# Side-chain substitutions in a minibinder against a phage gp6-like head-tail connector protein

The starting design was an 89-residue helical minibinder directed at a phage gp6-like head-tail connector protein.

Target sequence: MEFATLDEVKHHLRYDDNDHDKILKIYLQTATLLVKNYITDEITNEMLPVLKTATLLMTGYFDDNRNSENGAEFGNFLPAPVRQILSPYRTPTI

Starting binder sequence: SNSPEAAEQREYVKALALPATFVLMFVLEQNEGLPGGEYAALKRRVARYIQQLRRAGDAGDHDALLDVVRRMLAEFGSKAIREMLEIIQ

The two are predicted to dock like this:
Amino acid sequence: MEFATLDEVKHHLRYDDNDHDKILKIYLQTATLLVKNYITDEITNEMLPVLKTATLLMTGYFDDNRNSENGAEFGNFLPAPVRQILSPYRTPTI
Amino acid sequence: SNSPEAAEQREYVKALALPATFVLMFVLEQNEGLPGGEYAALKRRVARYIQQLRRAGDAGDHDALLDVVRRMLAEFGSKAIREMLEIIQ
Repeated sequence: MEFATLDEVKHHLRYDDNDHDKILKIYLQTATLLVKNYITDEITNEMLPVLKTATLLMTGYFDDNRNSENGAEFGNFLPAPVRQILSPYRTPTI
Repeated sequence: SNSPEAAEQREYVKALALPATFVLMFVLEQNEGLPGGEYAALKRRVARYIQQLRRAGDAGDHDALLDVVRRMLAEFGSKAIREMLEIIQ
């Protein structure tokens, strides 16, 4: 299950051609995987707009850094805006 | 080969390293509760895999990149790593 479509990703990132669809699909699939595994709550319809936003933000991060030598730092795998909007759906273990 | 298609493939493979690195960092985060020595050993193994992902990506070598992810899966047994491998195969 993906929380956004490729067309929504392309609109979000201002792509108007198909030249990057292959990598953008990978970014979308990976973003979905990370968002889904980060939350601990069962997915409900009420959550879907937030999961879509988190997924789109994450695809933007990948696209902004696609050739980056600035990989994510240890312990901060999700950008802070993504973690903040997902935090209500996560119950951390102490 | 220096064909436009080969150059596109090399850039595609290079771009895969970042999402794969994020999946490894998720595995590391899920293990923050480990005793300090075990966690430090895990961090070292993760760092070594990140370097290998980058090297395979920089080489534009899709098979090498897949081999790194397969070894990650064999070592960690993570559902997230298995899903990543399915995505990039």

Binder helix 1 made most of the interface. Its Tyr12, Ala15 and Leu16 lay against a target patch formed by Lys22, Ile23 and Ile26, while its Leu18, Pro19 and Phe22 met a largely aromatic surface including Tyr27, Tyr61 and Phe62. Binder helix 2 covered the target's loop residue Phe74 and formed a salt bridge from Arg54 to target Glu69. Helix 4 ran along the target helix bearing Ile26, Thr30 and Leu33.

All structures and effects described here came from computation, and none was measured in an experiment. Each variant was compared with its parent sequence, the best design up to that point.

## Ile87Leu

All told, the Ile87Leu variant was predicted to bind more weakly, and it was set aside. In helix 4, isoleucine had reached both Ile26 and Gln29 of the target, whereas leucine kept only Gln29. Moving the side-chain branch one carbon outward probably spoiled the fit against target Ile26.

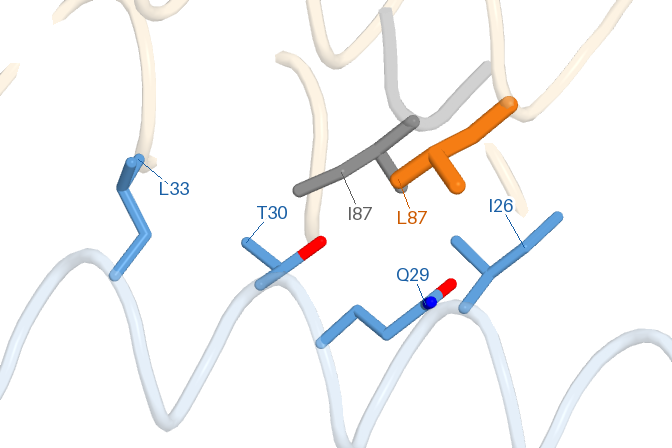
Ile87Leu beside target Ile26 and Gln29, with the old side chain gray, the new one orange and target residues blue. These views use one predicted model apiece and draw its polar contacts as dashes; only those that persist from model to model count as bonds in the text.

## Lys14Gln and Ile88Lys

There was reason to expect that Lys14Gln with Ile88Lys would make binding far weaker, so the parent stayed. Lys14 in helix 1 had only grazed target Arg66 and Asn67, and Ile88 in helix 4 had grazed target Ile26. The variant could not be placed reliably on the target, leaving the cause unresolved.

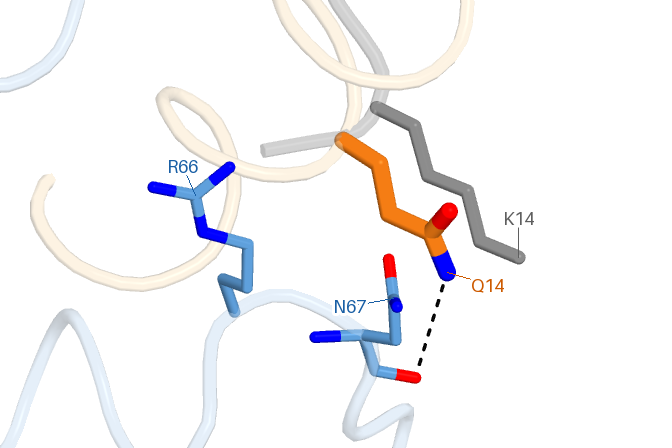
Lys14Gln near target Arg66 and Asn67.

## Met84Phe

Met84Phe was flagged as probably tighter in the model and became the parent sequence. Both side chains rested on target Thr30 from helix 4, but a rigid ring may have filled the space better than flexible methionine. Elsewhere, binder Phe22 exchanged target Leu34 for Leu78, and binder Glu29 gained a salt bridge to target Arg90.

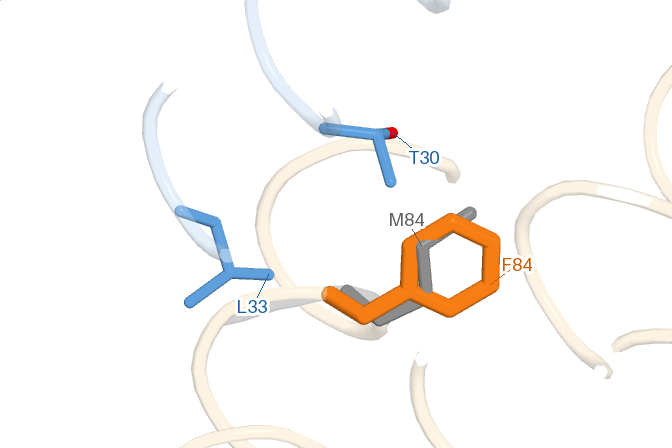
Met84Phe beside target Thr30 and Leu33.

## Arg54Pro

The computed verdict on Arg54Pro was that binding worsened, and arginine stayed. In this parent, Arg54 only brushed target Ser68 and Glu69. Proline settled against Ser68, but it removed a positive charge near the glutamate and may also have strained helix 2.

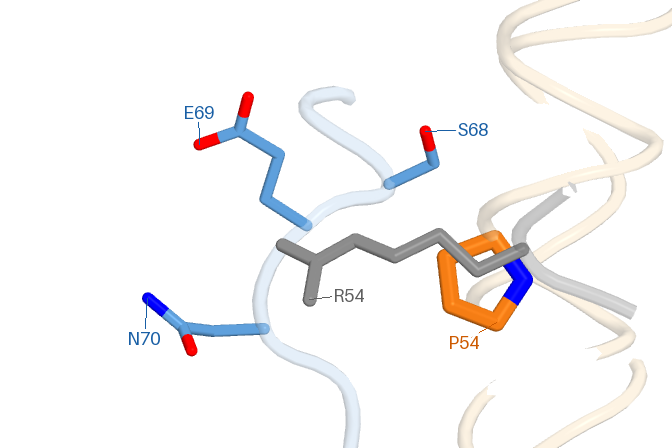
Arg54Pro near target Ser68 and Glu69.

## Ala80Ile, Ile87Val and Ile88Tyr

The variant combining Ala80Ile, Ile87Val and Ile88Tyr in helix 4 was expected to show weaker binding and was dropped. Ile80 engaged target Leu33, Leu34 and Asn37, where alanine had hardly reached, and Tyr88 added hydrogen bonds to target Thr30 and the Ile26 backbone. However, Val87 lost target Ile26, as Leu87 had. That shared loss was suggestive, although no single substitution could be blamed.

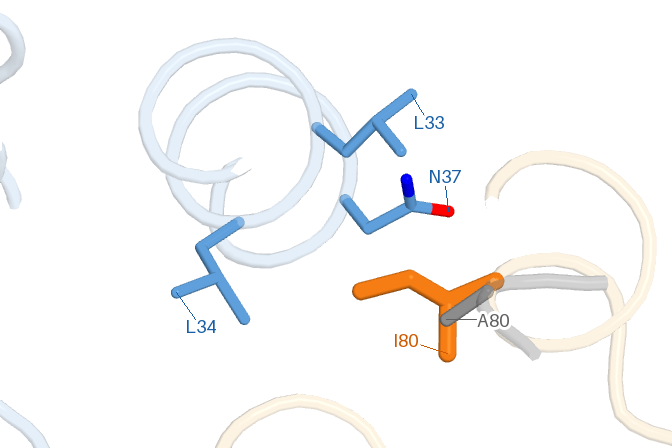
Ala80Ile beside target Leu33, Leu34 and Asn37.

## Met25Leu, Ile50Arg and Ala80Gly

Overall, the Met25Leu, Ile50Arg and Ala80Gly variant was predicted to bind about as well as the parent, which was retained. Position 25 in helix 1 switched from target Phe77 to Ala72. Position 50 in helix 2 traded nonpolar contact with target Phe74 for a hydrogen bond to the Ala72 backbone, while Gly80 remained marginal. Gains and losses may have cancelled.

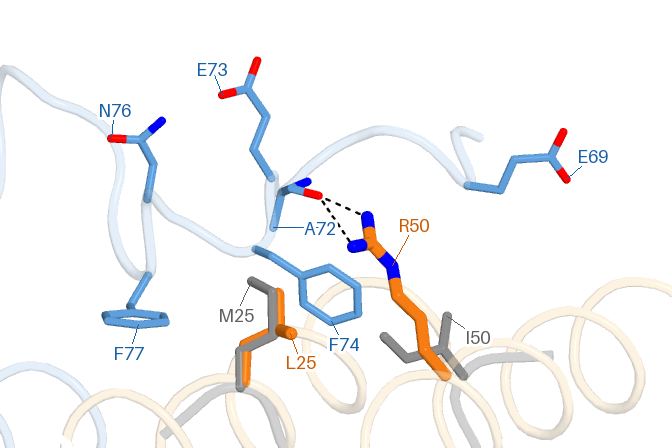
Met25Leu and Ile50Arg near target Ala72, Phe74 and Phe77.

## Phe84Pro

Phe84Pro was expected to make binding much weaker, and phenylalanine was kept. Proline left target Thr30 for Gln29 and Leu33, and the neighboring binder Glu83 lost its contact with Leu33. Proline lacks both the ring's bulk and the backbone NH that a helix uses for hydrogen bonding, so it probably disturbed the seating of helix 4.

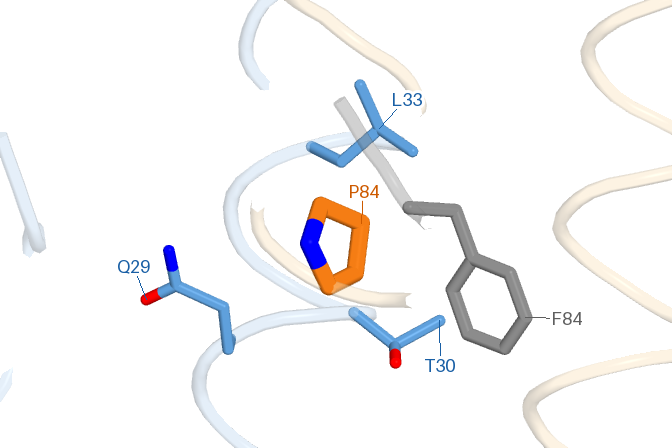
Phe84Pro beside target Gln29, Thr30 and Leu33.

## Leu18Trp

Leu18Trp was flagged as probably looser in the model and was not kept. Tryptophan preserved leucine's contacts with target Phe62 and Asn65 and added a hydrogen bond to the Tyr61 backbone. Yet binder Phe22 lost target Leu78, and binder Glu29 lost target Arg90, suggesting that the large ring nudged helix 1 out of place.

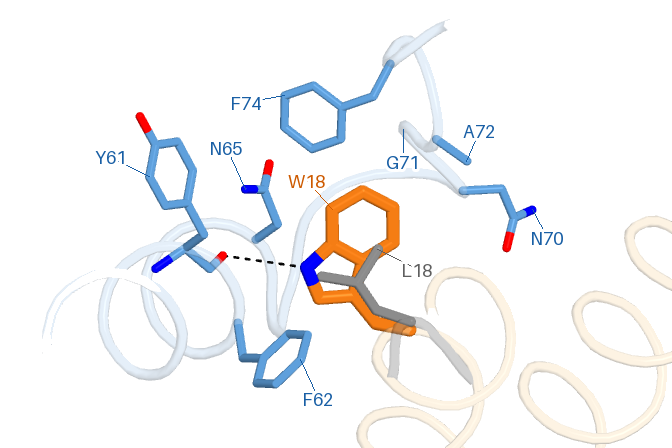
Leu18Trp beside target Tyr61, Phe62 and Asn65.

## Arg54Lys and Glu83Gln

For Arg54Lys with Glu83Gln, the computed verdict was steady binding, and the parent stood. Lysine kept the positive charge and formed a salt bridge with target Glu69. In helix 4, Gln83 exchanged contact with target Leu33 for a hydrogen bond to Asn37. These exposed polar interactions may have offered little over contact with water.

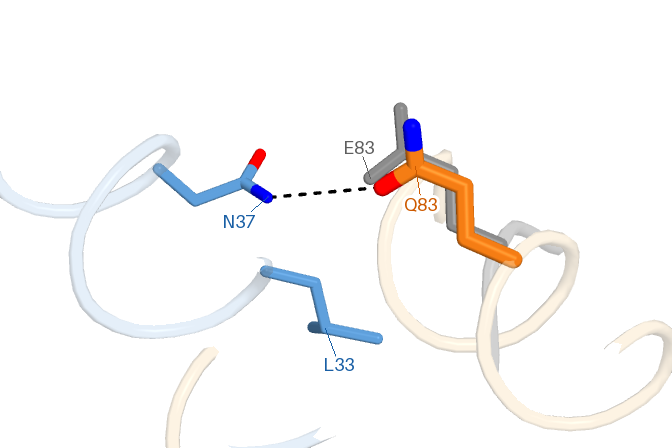
Glu83Gln near target Leu33 and Asn37.

## Lys43Ala, Arg54Tyr and Lys79Glu

The Lys43Ala, Arg54Tyr and Lys79Glu variant was expected to show far weaker binding and was discarded. Positions 43 in helix 2 and 79 in helix 4 lost their faint contacts with target Phe74 and Asn37, respectively. Tyr54 lay against target Glu69 but could not form a salt bridge. Removing three positive charges and adding a negative one plausibly hurt against this acidic target.

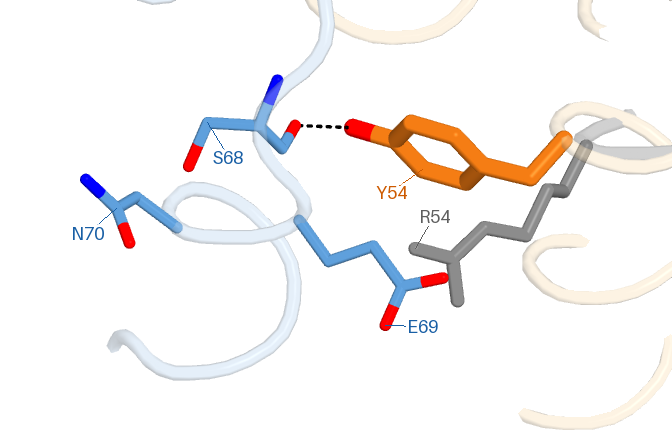
Arg54Tyr near target Ser68 and Glu69.

## Arg54Leu

On balance, the Arg54Leu variant was predicted to bind more weakly, so arginine again remained. Leucine moved to target Asn70 and Gly71, and binder Thr21 gained contacts on the same loop. Since leucine suits helices, backbone strain was an unlikely explanation. Loss of the positive charge near target Glu69 better fitted all the variants at this position.

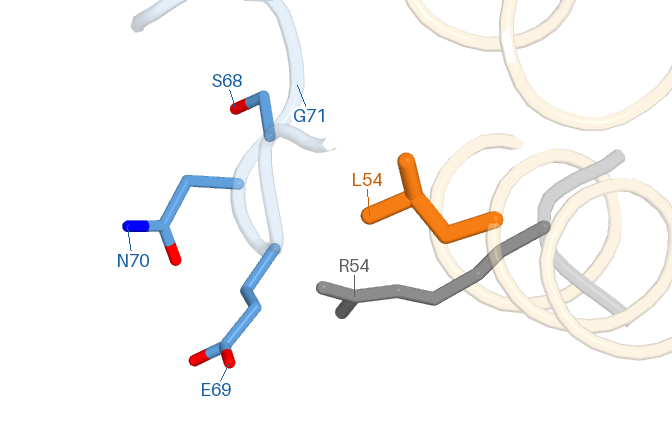
Arg54Leu near target Glu69, Asn70 and Gly71.

## Phe26Tyr, Val46Ala and Ala80Pro

There was reason to expect that Phe26Tyr, Val46Ala and Ala80Pro together would make binding neither stronger nor weaker, and they were not adopted. In helix 1, Tyr26 gained a hydrogen bond to the target Asn37 backbone but lost Leu34. Ala46 sat against target Phe74, which valine had only skimmed, and Pro80 stayed peripheral. The binder's contacts with target Leu78 and Arg90 also vanished, so losing them did not always carry a net predicted cost.

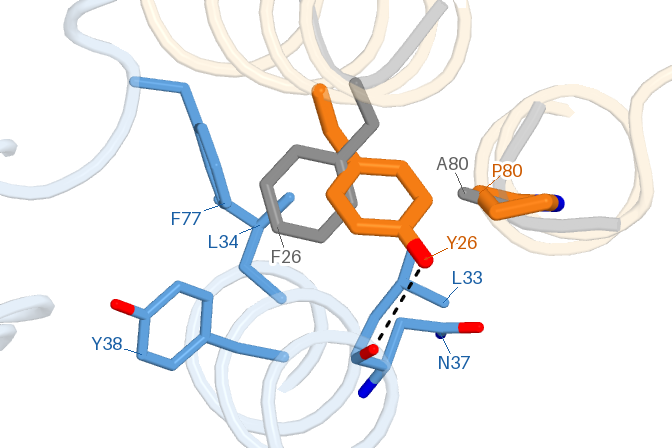
Phe26Tyr and Ala80Pro near target Leu33, Leu34, Asn37 and Phe77.

## Lys14Glu and Leu16Val

The pair Lys14Glu and Leu16Val was flagged as probably looser in the model and was dropped. Glu14 lost lysine's slight contact with target Arg66 and Asn67. The shorter Val16 scarcely reached target Ile26, and binder Ile87 lost that residue too. Poorer coverage of Ile26 or the charge reversal could have been responsible.

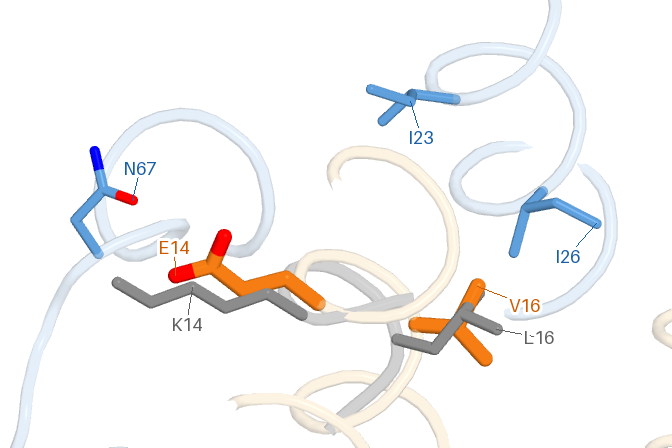
Leu16Val and Lys14Glu near target Ile23, Ile26 and Asn67.

## Glu29Asp and Glu32Lys

For Glu29Asp with Glu32Lys, the computed verdict was improved binding, and both entered the parent sequence. Asp29 kept the contact with target Phe77 and the salt bridge to Arg90 using a shorter, less flexible side chain. In the loop after helix 1, Lys32 reached target Phe77, where glutamate had made no lasting contact, though its charge lay close to Arg90. Binder Leu18 and Phe22 also gained target Tyr61 and Leu34, respectively. The two substitutions' contributions could not be separated.

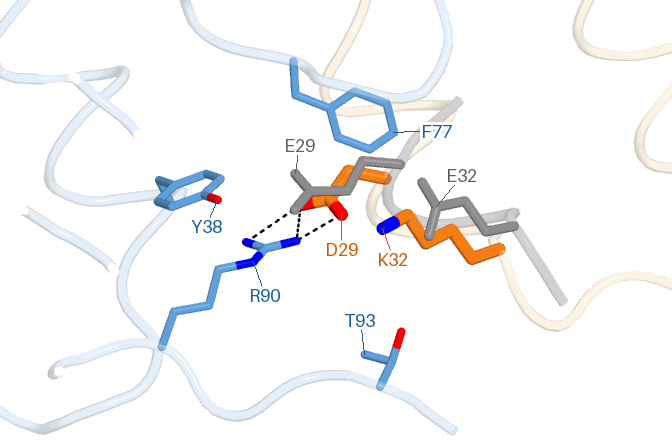
Glu29Asp and Glu32Lys near target Phe77 and Arg90.

## Lys43Tyr and Val46Tyr

The Lys43Tyr and Val46Tyr variant was expected to show weaker binding and was not carried forward. Tyr43 met target Phe74 as lysine had, and Tyr46, like valine, only skimmed it. Meanwhile, binder Leu18 lost target Tyr61, and binder Phe22 lost target Leu78 and Pro79. The extra bulk on helix 2 may have unsettled helix 1.

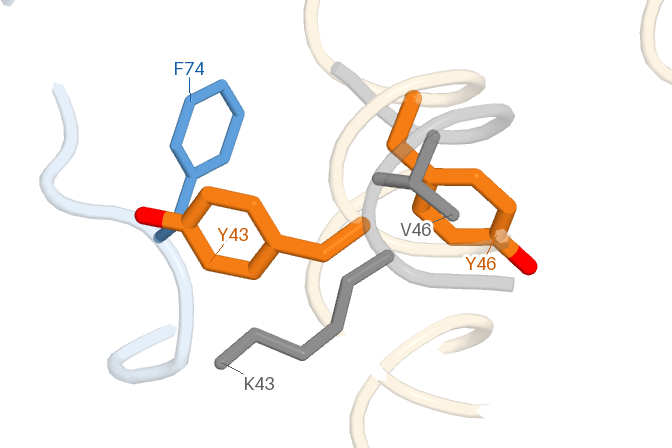
Lys43Tyr and Val46Tyr beside target Phe74.

## Phe26Leu, Lys43Gln and Ala64Arg

All told, the Phe26Leu, Lys43Gln and Ala64Arg variant was predicted to bind more strongly, and it became the parent sequence. Leu26 kept target Leu34 and Asn37 while exchanging Tyr38 for Phe77, perhaps a better fit for a smaller nonpolar side chain. Gln43 drew back from target Phe74, and position 64 in helix 3 stayed clear of the target. Binder Ala80 gained target Leu33, but other contacts were lost, so the contacts did not clearly explain the gain.

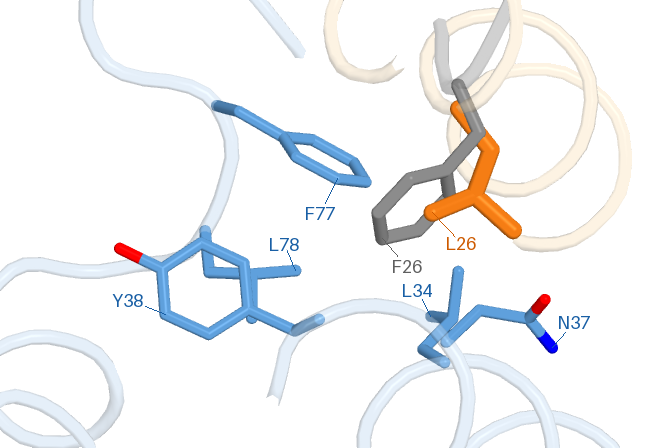
Phe26Leu among target Leu34, Asn37, Tyr38 and Phe77.

## Tyr12Leu and Val46Ile

Tyr12Leu with Val46Ile was expected to leave binding about the same, and the parent was kept. Leu12 still lay against target Lys22 and Ile23, and Ile46 against target Phe74. Nonpolar surface apparently mattered more here than exact shape.

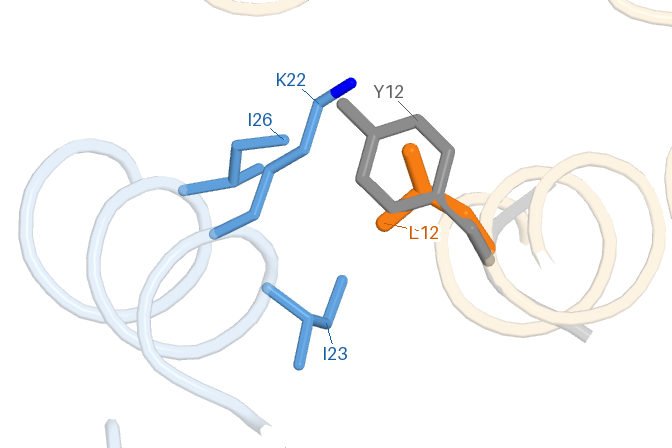
Tyr12Leu beside target Lys22 and Ile23.

## Met25Leu, Leu26Gln and Ile50Met

The combination of Met25Leu, Leu26Gln and Ile50Met was flagged as probably indistinguishable from the parent in predicted binding and was not adopted. Leu25 kept target Ala72 and exchanged Phe77 for Phe74, which Met50 covered as isoleucine had. Gln26 lost target Phe77 but hydrogen-bonded to Asn37 and the Leu34 backbone, which may have offset the cost of a polar group there.

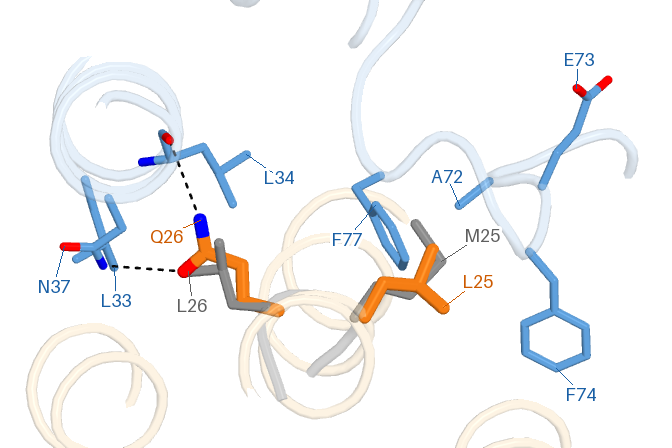
Leu26Gln and Met25Leu near target Leu34, Asn37, Ala72, Phe74 and Phe77.

## The resulting design

The best design carried Phe26Leu, Glu29Asp, Glu32Lys, Lys43Gln, Ala64Arg and Met84Phe. It was predicted to bind far better than the starting design, with a confidently modelled interface.

Final binder sequence: SNSPEAAEQREYVKALALPATFVLMLVLDQNKGLPGGEYAALQRRVARYIQQLRRAGDAGDHDRLLDVVRRMLAEFGSKAIREFLEIIQ

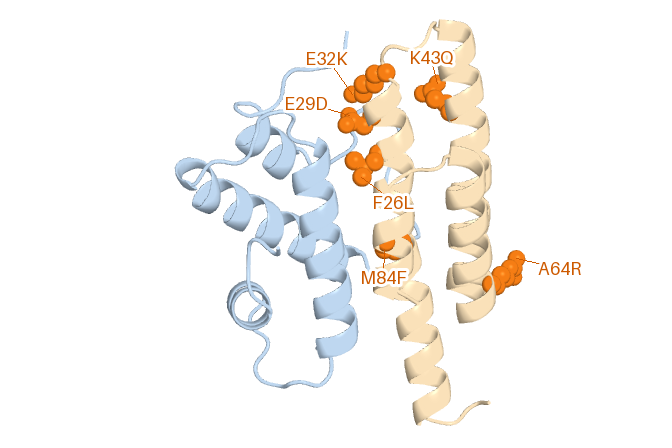
The whole final complex, with the target pale blue, the binder pale orange and side chains that differ from the start as orange spheres.

## What the predictions favored for this target

The predictions favored a nonpolar face on binder helix 1. At its center, Phe22 sat among target Leu34, Met58, Tyr61, Phe62, Phe77 and Leu78, with binder Pro19 nearby, although neither binder position was varied. Leucine was preferred to tryptophan at binder position 18. The best design also had leucine at 26, where glutamine was tolerated in combination.

Along the target helix bearing Ile26 and Thr30, the predictions favored binder Phe84, the only substitution to help on its own, and side chains that reached target Ile26, namely Leu16 and Ile87. Modest nonpolar residues at binder positions 46 and 50 suited target Phe74. At the edges, the favored charges were a positive one at binder position 54 facing target Glu69 and an aspartate at 29 facing target Arg90, the latter introduced together with Lys32.

The predictions argued against proline at binder positions 54 and 84, paired tyrosines beside target Phe74, uncovering target Ile26 and removing several positive charges at once. New hydrogen bonds or extra contacts did not by themselves signal stronger predicted binding.